# Fitting a minibinder to a putative polyferredoxin

How can a small helical protein grip a surface that mixes acidic side chains, nonpolar patches and exposed backbone? That is the problem posed by this site on a putative polyferredoxin from the TACK group.

Target sequence: MSDVEGTPGLESGVVTLAVLREAGRLPPPDVLEKAVALPIIDCLEDIPCTPCRDVCPTGAITMKTMINRPELNWDACTGCTLCAQACPGLAISLVNYNFGRKSLKRPGYEDYSLVMIPYELLPIPKKGDRVNVLDRAGKLLGEAEVFSVTRSAKFGTVLVNVLVPQSIAFEVKHVEVKAQ

Starting binder: GLVEIFKKILRSKDYEEKIELVFELQEEYKKSKDMKEKKELFKKMVRYRHQGYIHYHLRKIIEAYQEIILRNQ

This is the structural model for those sequences.
Amino acid sequence: MSDVEGTPGLESGVVTLAVLREAGRLPPPDVLEKAVALPIIDCLEDIPCTPCRDVCPTGAITMKTMINRPELNWDACTGCTLCAQACPGLAISLVNYNFGRKSLKRPGYEDYSLVMIPYELLPIPKKGDRVNVLDRAGKLLGEAEVFSVTRSAKFGTVLVNVLVPQSIAFEVKHVEVKAQ
Amino acid sequence: GLVEIFKKILRSKDYEEKIELVFELQEEYKKSKDMKEKKELFKKMVRYRHQGYIHYHLRKIIEAYQEIILRNQ
Repeated sequence: MSDVEGTPGLESGVVTLAVLREAGRLPPPDVLEKAVALPIIDCLEDIPCTPCRDVCPTGAITMKTMINRPELNWDACTGCTLCAQACPGLAISLVNYNFGRKSLKRPGYEDYSLVMIPYELLPIPKKGDRVNVLDRAGKLLGEAEVFSVTRSAKFGTVLVNVLVPQSIAFEVKHVEVKAQ
Repeated sequence: GLVEIFKKILRSKDYEEKIELVFELQEEYKKSKDMKEKKELFKKMVRYRHQGYIHYHLRKIIEAYQEIILRNQ
């Protein structure tokens, strides 16, 4: 009740970062030092839906019962992205928070993250494109480079992977291809 | 209208109610000839995507709208 009171996005079903943090959906600071993409699971519903749990190769995603929301053991996660690919509702993005410092190694990008975002629209952007990045409420956060595009052979899911400043890494949820 | 049904889906806290509303939205979408309203629905659905299993069913509407737009280009 109170977590949606006074929120402009109640009619949109938007989940706030505060709600996600309270629900244990954001990695704690010590976990952010892992050099892998960590899943951010926006699904907070207790429903009979299990693909994210079923696909997880390490058992990092669990549910108390078949109808409970997923819970994540950060230590067991390897960053394989399968949960995002398997989610039928595209509710899972991933954040590799320290990507700029640990993997990209591009001068001037030390404080950049890689955010991997399920993308269901056409056209599909390509590596190197500049795209708009939006928060969970659809508000523009800025422009970002598409670092890569993941196409799931098994699930058909597309992940558009964007380079963003660390300061917005957990806010970014959507990609908008720019009009020409 | 279509947008009002979508808003009810987003606000509902009852999974069974959400599913019933999703099927209502799908049926009304098929019946509607109001392209202005379909466009407005699409804009809301791509910006305010519902998480999880409910969105799985809503994706069919997103696909249908994109097919219409592509066919008319």

All structures and binding changes here are computational predictions, not experimental observations. Each candidate is compared with the parent sequence, the best design so far. Residues belong to the binder unless marked as the target's.

## The binder's central loop and adjoining helix

What does R11Y/F42Y/G52N do? Arg11 grazes target Leu10 and Glu11, Phe42 target Leu121, and the loop's Gly52 target Cys43, Gly89 and Ala91.

Result: A large predicted loss, with no reliable binding arrangement. Asparagine may crowd the loop, though any of the substitutions could be responsible.

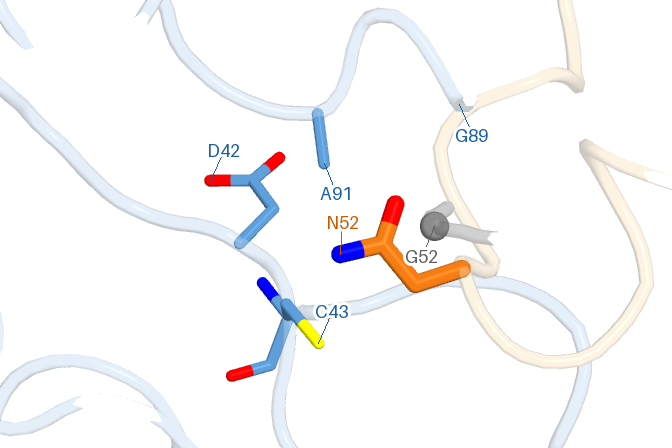
G52N near target Cys43, Gly89 and Ala91, with the old residue gray, the new one orange and the target blue. Only one of the repeated predictions is pictured each time, with dashes for its possible hydrogen bonds; some don't hold up in repeat predictions, and the text doesn't count them.

How does Y48W/H50G/Q51Y fare in the loop? Tyr48 skims target Ser12, Val14 and Ala137, His50 skims target Glu45 and Gly89, and Gln51 rests against target Asp42.

Result: The modelled interaction gets weaker. Trp48 meets target Gly13 and Tyr51 target Glu45, while Gly50 makes only glancing contact. Tyr53 leaves target Cys49, which may outweigh the new packing.

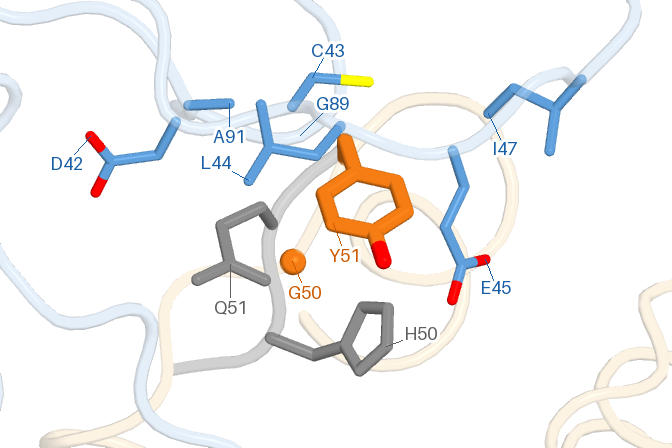
H50G/Q51Y near target Asp42, Glu45 and Gly89.

What about H50G/H55R? Alongside the lightly engaged His50, this changes His55 in helix 4, which lies against target Gly89 and hydrogen-bonds to target Glu120.

Result: A predicted gain, and both substitutions enter the parent sequence. Gly50 forms a backbone-to-backbone hydrogen bond with target Gly89, and Arg55 a salt bridge with target Glu120. Glycine plausibly allows a closer approach, while arginine complements the acid. The binder also shifts, bringing Phe42 onto target Leu121 but breaking Arg47's salt bridge with target Glu176.

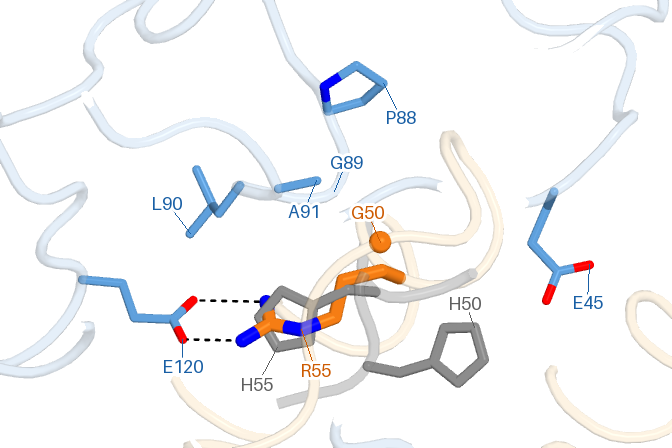
H50G/H55R near target Gly89 and Glu120.

What follows from Y48W/Y56L? Tyr48 now sits against target Gly13, and Tyr56 in helix 4 against target Pro88.

Result: The modelled interaction gets stronger, and both are carried forward. The partners stay the same, so contacts alone do not explain it. A broader ring may cover glycine better, or leucine may fit proline better.

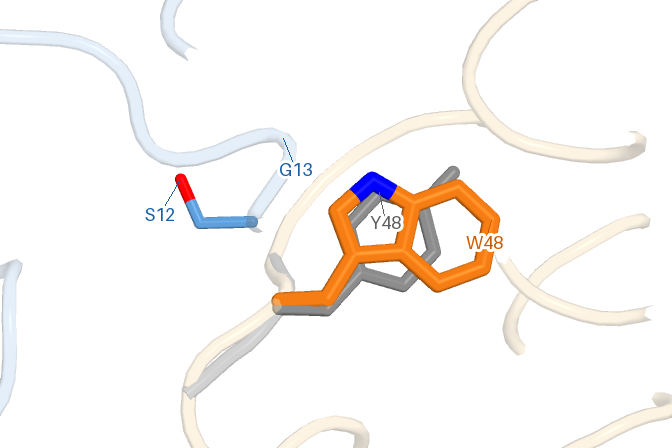
Y48W beside target Ser12 and Gly13.

How does E20K/Q51Y compare? Glu20 in helix 2 has no lasting target contact, while Gln51 now touches and hydrogen-bonds to target Glu45.

Result: A predicted loss. Lys20 finds no partner, and Tyr51 keeps the packing without the hydrogen bond, a possible cause.

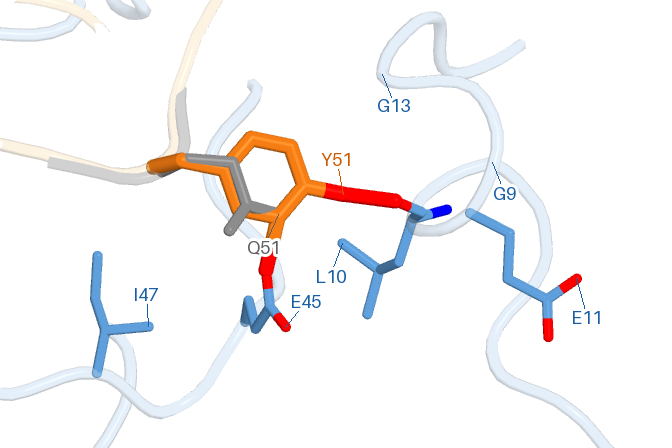
Q51Y near target Glu45 and Ile47.

What happens with G52V/R55H? Gly52 brushes target Ile47, Cys49, Pro88 and Gly89, and Arg55 pairs with target Glu120.

Result: The modelled interaction gets much weaker, and the binder's placement becomes uncertain. Histidine was compatible with docking in the starting design, which casts suspicion on valine's bulk.

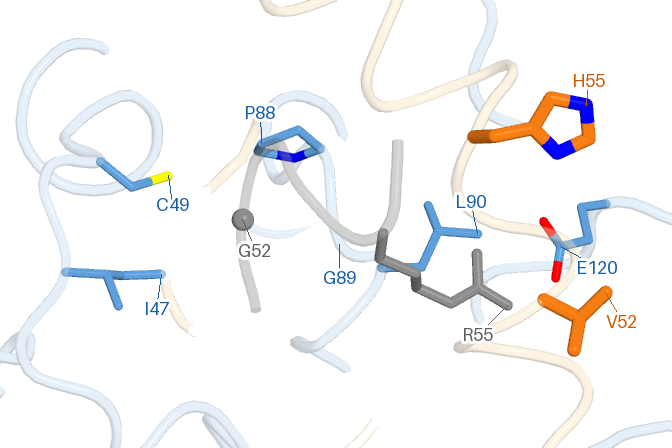
G52V/R55H overlaid on the parent's pose, near target Pro88, Gly89 and Glu120.

## The flanking helices and the loop's edges

What does K44Q/Q66L change? Lys44 in helix 3 has no steady partner. Gln66 in helix 4 touches target Leu121 and hydrogen-bonds to the backbone of target Glu120 and Leu122.

Result: A large predicted loss. Gln44 remains unengaged, and Leu66 keeps only the packing. The likely cost is that leucine's side chain cannot hydrogen-bond.

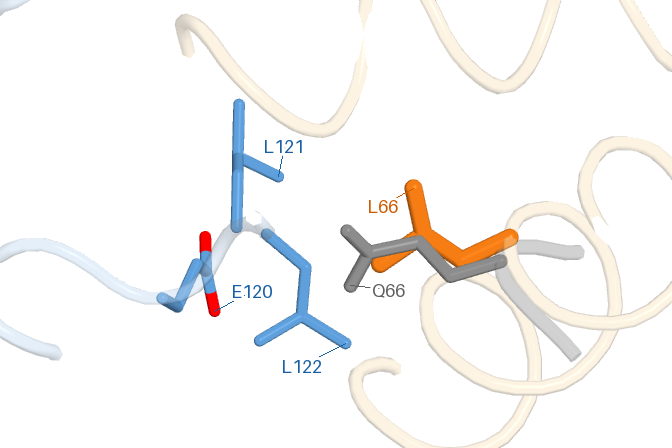
Q66L beside target Glu120, Leu121 and Leu122.

And E20K/Q51Y/L70E? Glu20 is unengaged, Gln51 bonds to target Glu45, and Leu70 in helix 4 grazes target Leu122.

Result: The modelled interaction weakens. Lys20 and Glu70 add no contacts, and Tyr51 again lacks the hydrogen bond, perhaps explaining the decline.

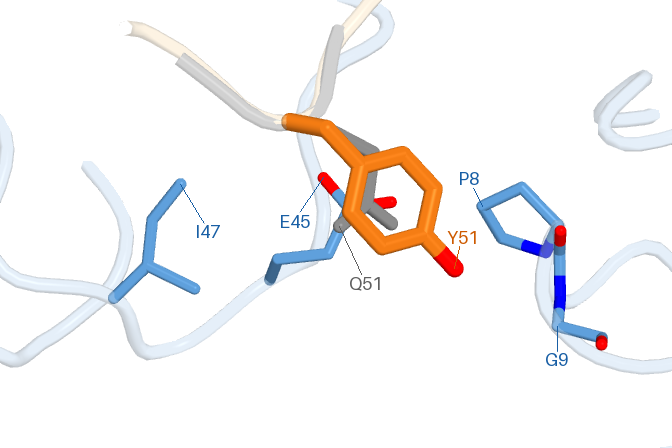
Q51Y near target Pro8, Gly9, Glu45 and Ile47.

Where does K7R/F42A lead? Lys7 in helix 1 just reaches target Glu11, and Phe42 in helix 3 leans on target Leu121.

Result: To a large predicted loss. Arg7 gains a salt bridge with target Glu11, but Ala42 loses contact, suggesting that the charge pair cannot replace hydrophobic packing.

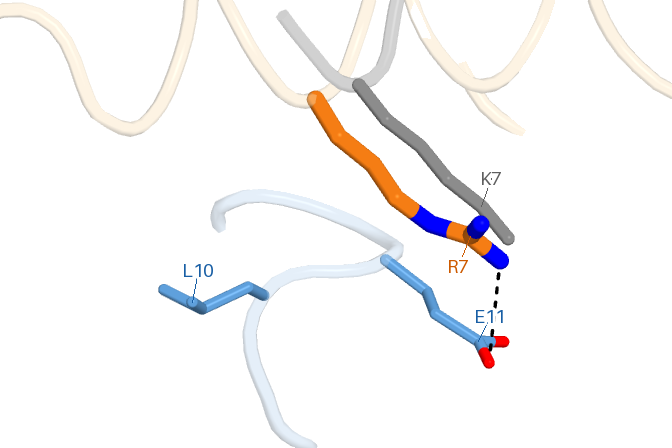
K7R beside target Leu10 and Glu11.

What is the effect of G52T/R55K? Gly52 lightly contacts the patch around target Pro88, and Arg55 engages target Gly89 and Glu120.

Result: The modelled interaction is far weaker, with no dependable docking. Lysine preserves the charge, so threonine's branching or the loss of arginine's shape may matter.

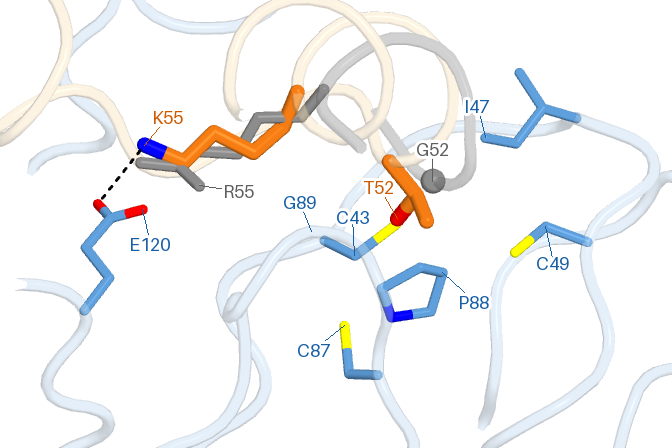
G52T/R55K near target Cys49, Pro88 and Glu120.

How about Y15R/R55E? Tyr15 in helix 2 rests on target Pro48, and Arg55 forms its salt bridge with target Glu120.

Result: A large predicted loss, leaving no credible complex. Glu55 probably repels target Glu120, and removing the aromatic ring may add to the cost.

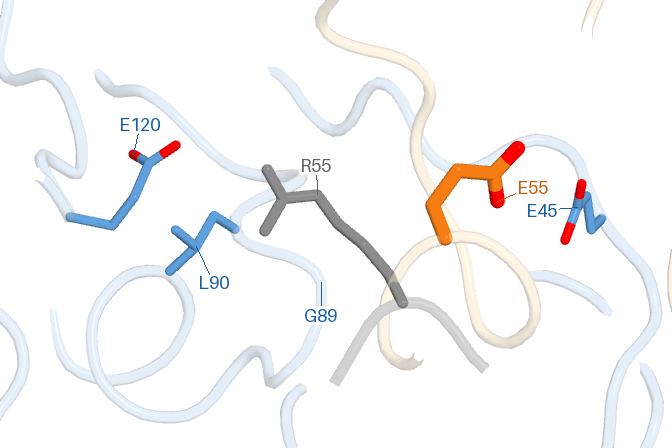
R55E near target Gly89 and Glu120.

What does Q51Y/K60F/E63R bring? Gln51 bonds to target Glu45, while Lys60 and Glu63 in helix 4 lack steady target contacts.

Result: The modelled interaction strengthens, and all three join the parent sequence. This time Tyr51 both touches and hydrogen-bonds to target Glu45, and Gln66 adds packing against target Leu122. Phe60 and Arg63 remain unengaged but may act indirectly, since earlier candidates with Q51Y gave predicted losses.

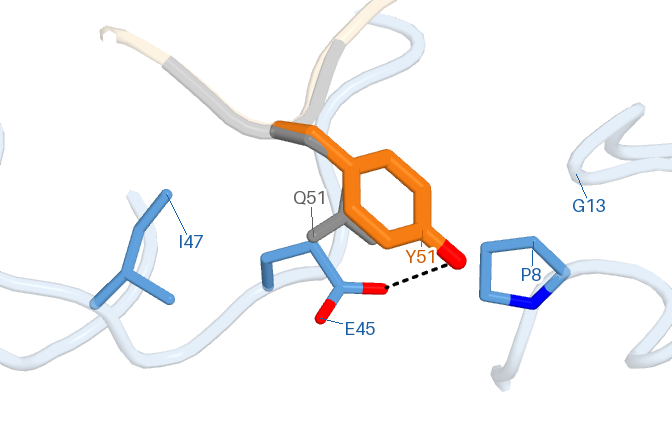
Q51Y near target Gly13, Glu45 and Ile47.

## Around the target's His174 and Pro88

What comes of L10N/Y15L/R49T? Leu10 in helix 1 covers target residues Leu10 through Gly13, and Tyr15 covers target Ile47 and Pro48. The loop's Arg49 hydrogen-bonds to target His174 and the backbone of target Leu90 and Pro118.

Result: A large predicted loss, without a trustworthy placement. Packing and hydrogen bonding probably both suffer, but their shares cannot be separated.

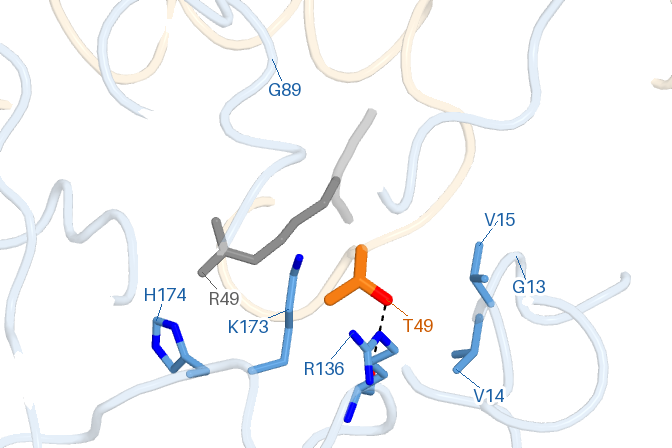
R49T near target Gly89, Lys173 and His174.

How does R49V/L56Q behave? Arg49 holds target Leu90, Pro118 and His174, while Leu56 sits on target Pro88.

Result: The modelled interaction gets much weaker, and no clear arrangement emerges. Valine cannot reproduce arginine's hydrogen bonds, and polar glutamine may suit proline poorly.

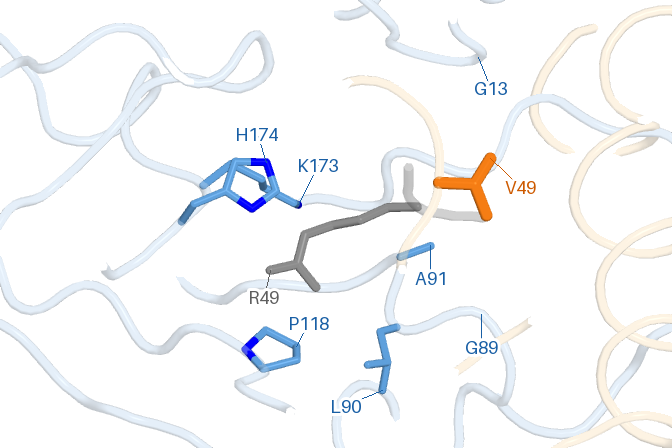
R49V overlaid on the parent's pose, near target Leu90, Pro118 and His174.

What of R49V/L56D/R59K? Besides Arg49's hydrogen bonds and Leu56's packing, this involves the salt bridge from Arg59 in helix 4 to target Glu120.

Result: Again the predicted loss is large and the docking uncertain. Every candidate lacking Arg49 shares this outcome, suggesting that it is an anchor, although it is never changed alone.

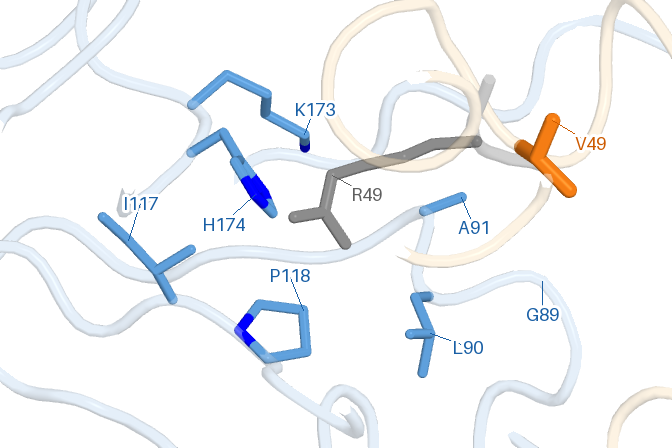
R49V near target Leu90, Ile117, Pro118 and His174.

What does Y53F/L70Q do to helix 4's contacts? Tyr53 nestles against target Cys49, Pro51 and Pro88, while Leu70 now has no steady partner.

Result: The modelled interaction weakens sharply. Phe53 retains only target Cys49, Gln70 grazes target Leu122, and Gly50 loses its backbone bond. New contacts, including a salt bridge from Lys18 to target Glu45, do not compensate. Tyrosine's hydroxyl may help position the ring and neighboring loop.

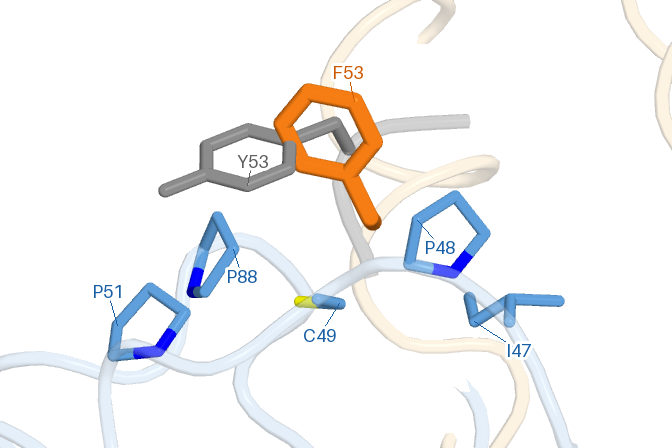
Y53F near target Cys49, Pro51 and Pro88.

## The target's loops around Ala137 and Leu121

How does F6L/R47A turn out? Phe6 in helix 1 brushes target Ser12, and Arg47 in helix 3 lies along target Ala137, Gly138 and His174.

Result: A large predicted loss. Leu6 disengages, Ala47 scarcely reaches the target, and Lys7, Leu10 and Gln66 each lose some packing. The smaller side chains may unsettle the wider interface.

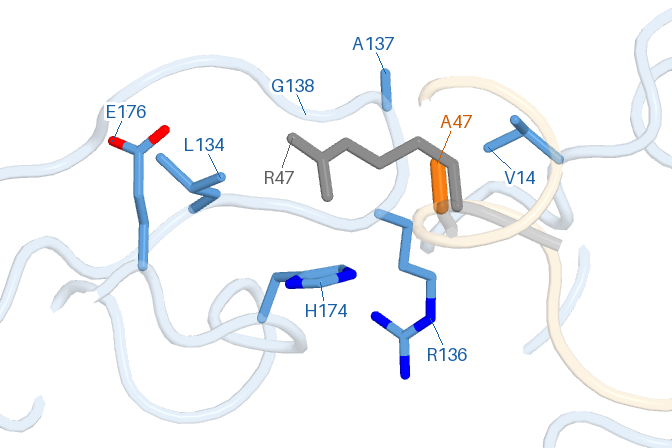
R47A near target Ala137, Gly138 and His174.

What happens with I62P/Q66I in helix 4? Ile62 presses against target Glu120, while Gln66 contacts target Leu121 and bonds to the backbone of target Leu122.

Result: The modelled interaction gets far weaker, with no reliable placement. Proline likely distorts the helix, and isoleucine cannot supply glutamine's hydrogen bond.

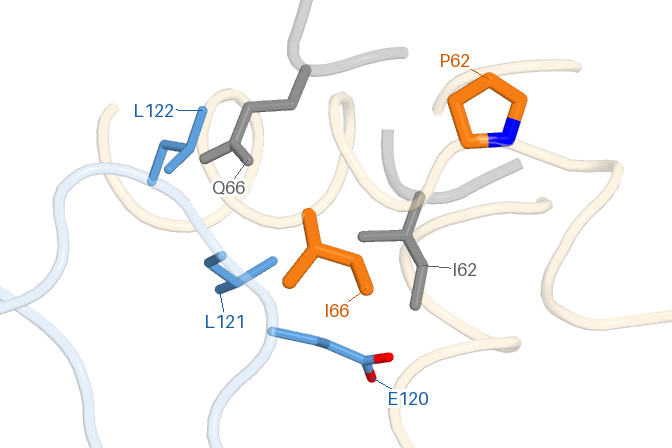
I62P/Q66I overlaid on the parent's pose, near target Glu120, Leu121 and Leu122.

## The whole interface

The best design carries Y48W/H50G/Q51Y/H55R/Y56L/K60F/E63R. It shows a large predicted gain over the start, with a confidently modelled interface.

Final binder: GLVEIFKKILRSKDYEEKIELVFELQEEYKKSKDMKEKKELFKKMVRWRGYGYIRLHLRFIIRAYQEIILRNQ

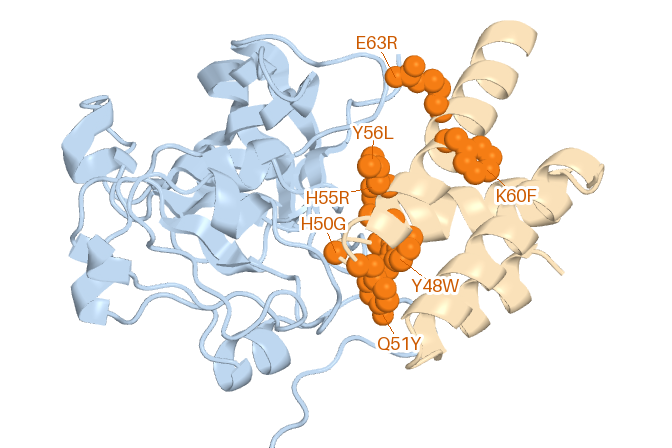
The final complex, with the target pale blue, the binder pale orange and the substituted side chains as orange spheres.

The predictions favor a closely fitting loop supported by helices, though no substitution is tested alone. They prefer glycine at binder positions 50 and 52, arginines at 55 and 59 facing target Glu120, and hydrogen bonds from Arg49 and Gln66 to the target's backbone. Position 51 appears to need a hydrogen bond to target Glu45.

Around these, they favor aromatic packing from Tyr15, Phe42, Trp48 and Tyr53, aliphatic packing from Leu10, Leu56 and Ile62, and Arg47's long reach. They argue against bulk at 52, acid at 55, proline within helix 4, and trading established packing or backbone hydrogen bonds for an extra salt bridge.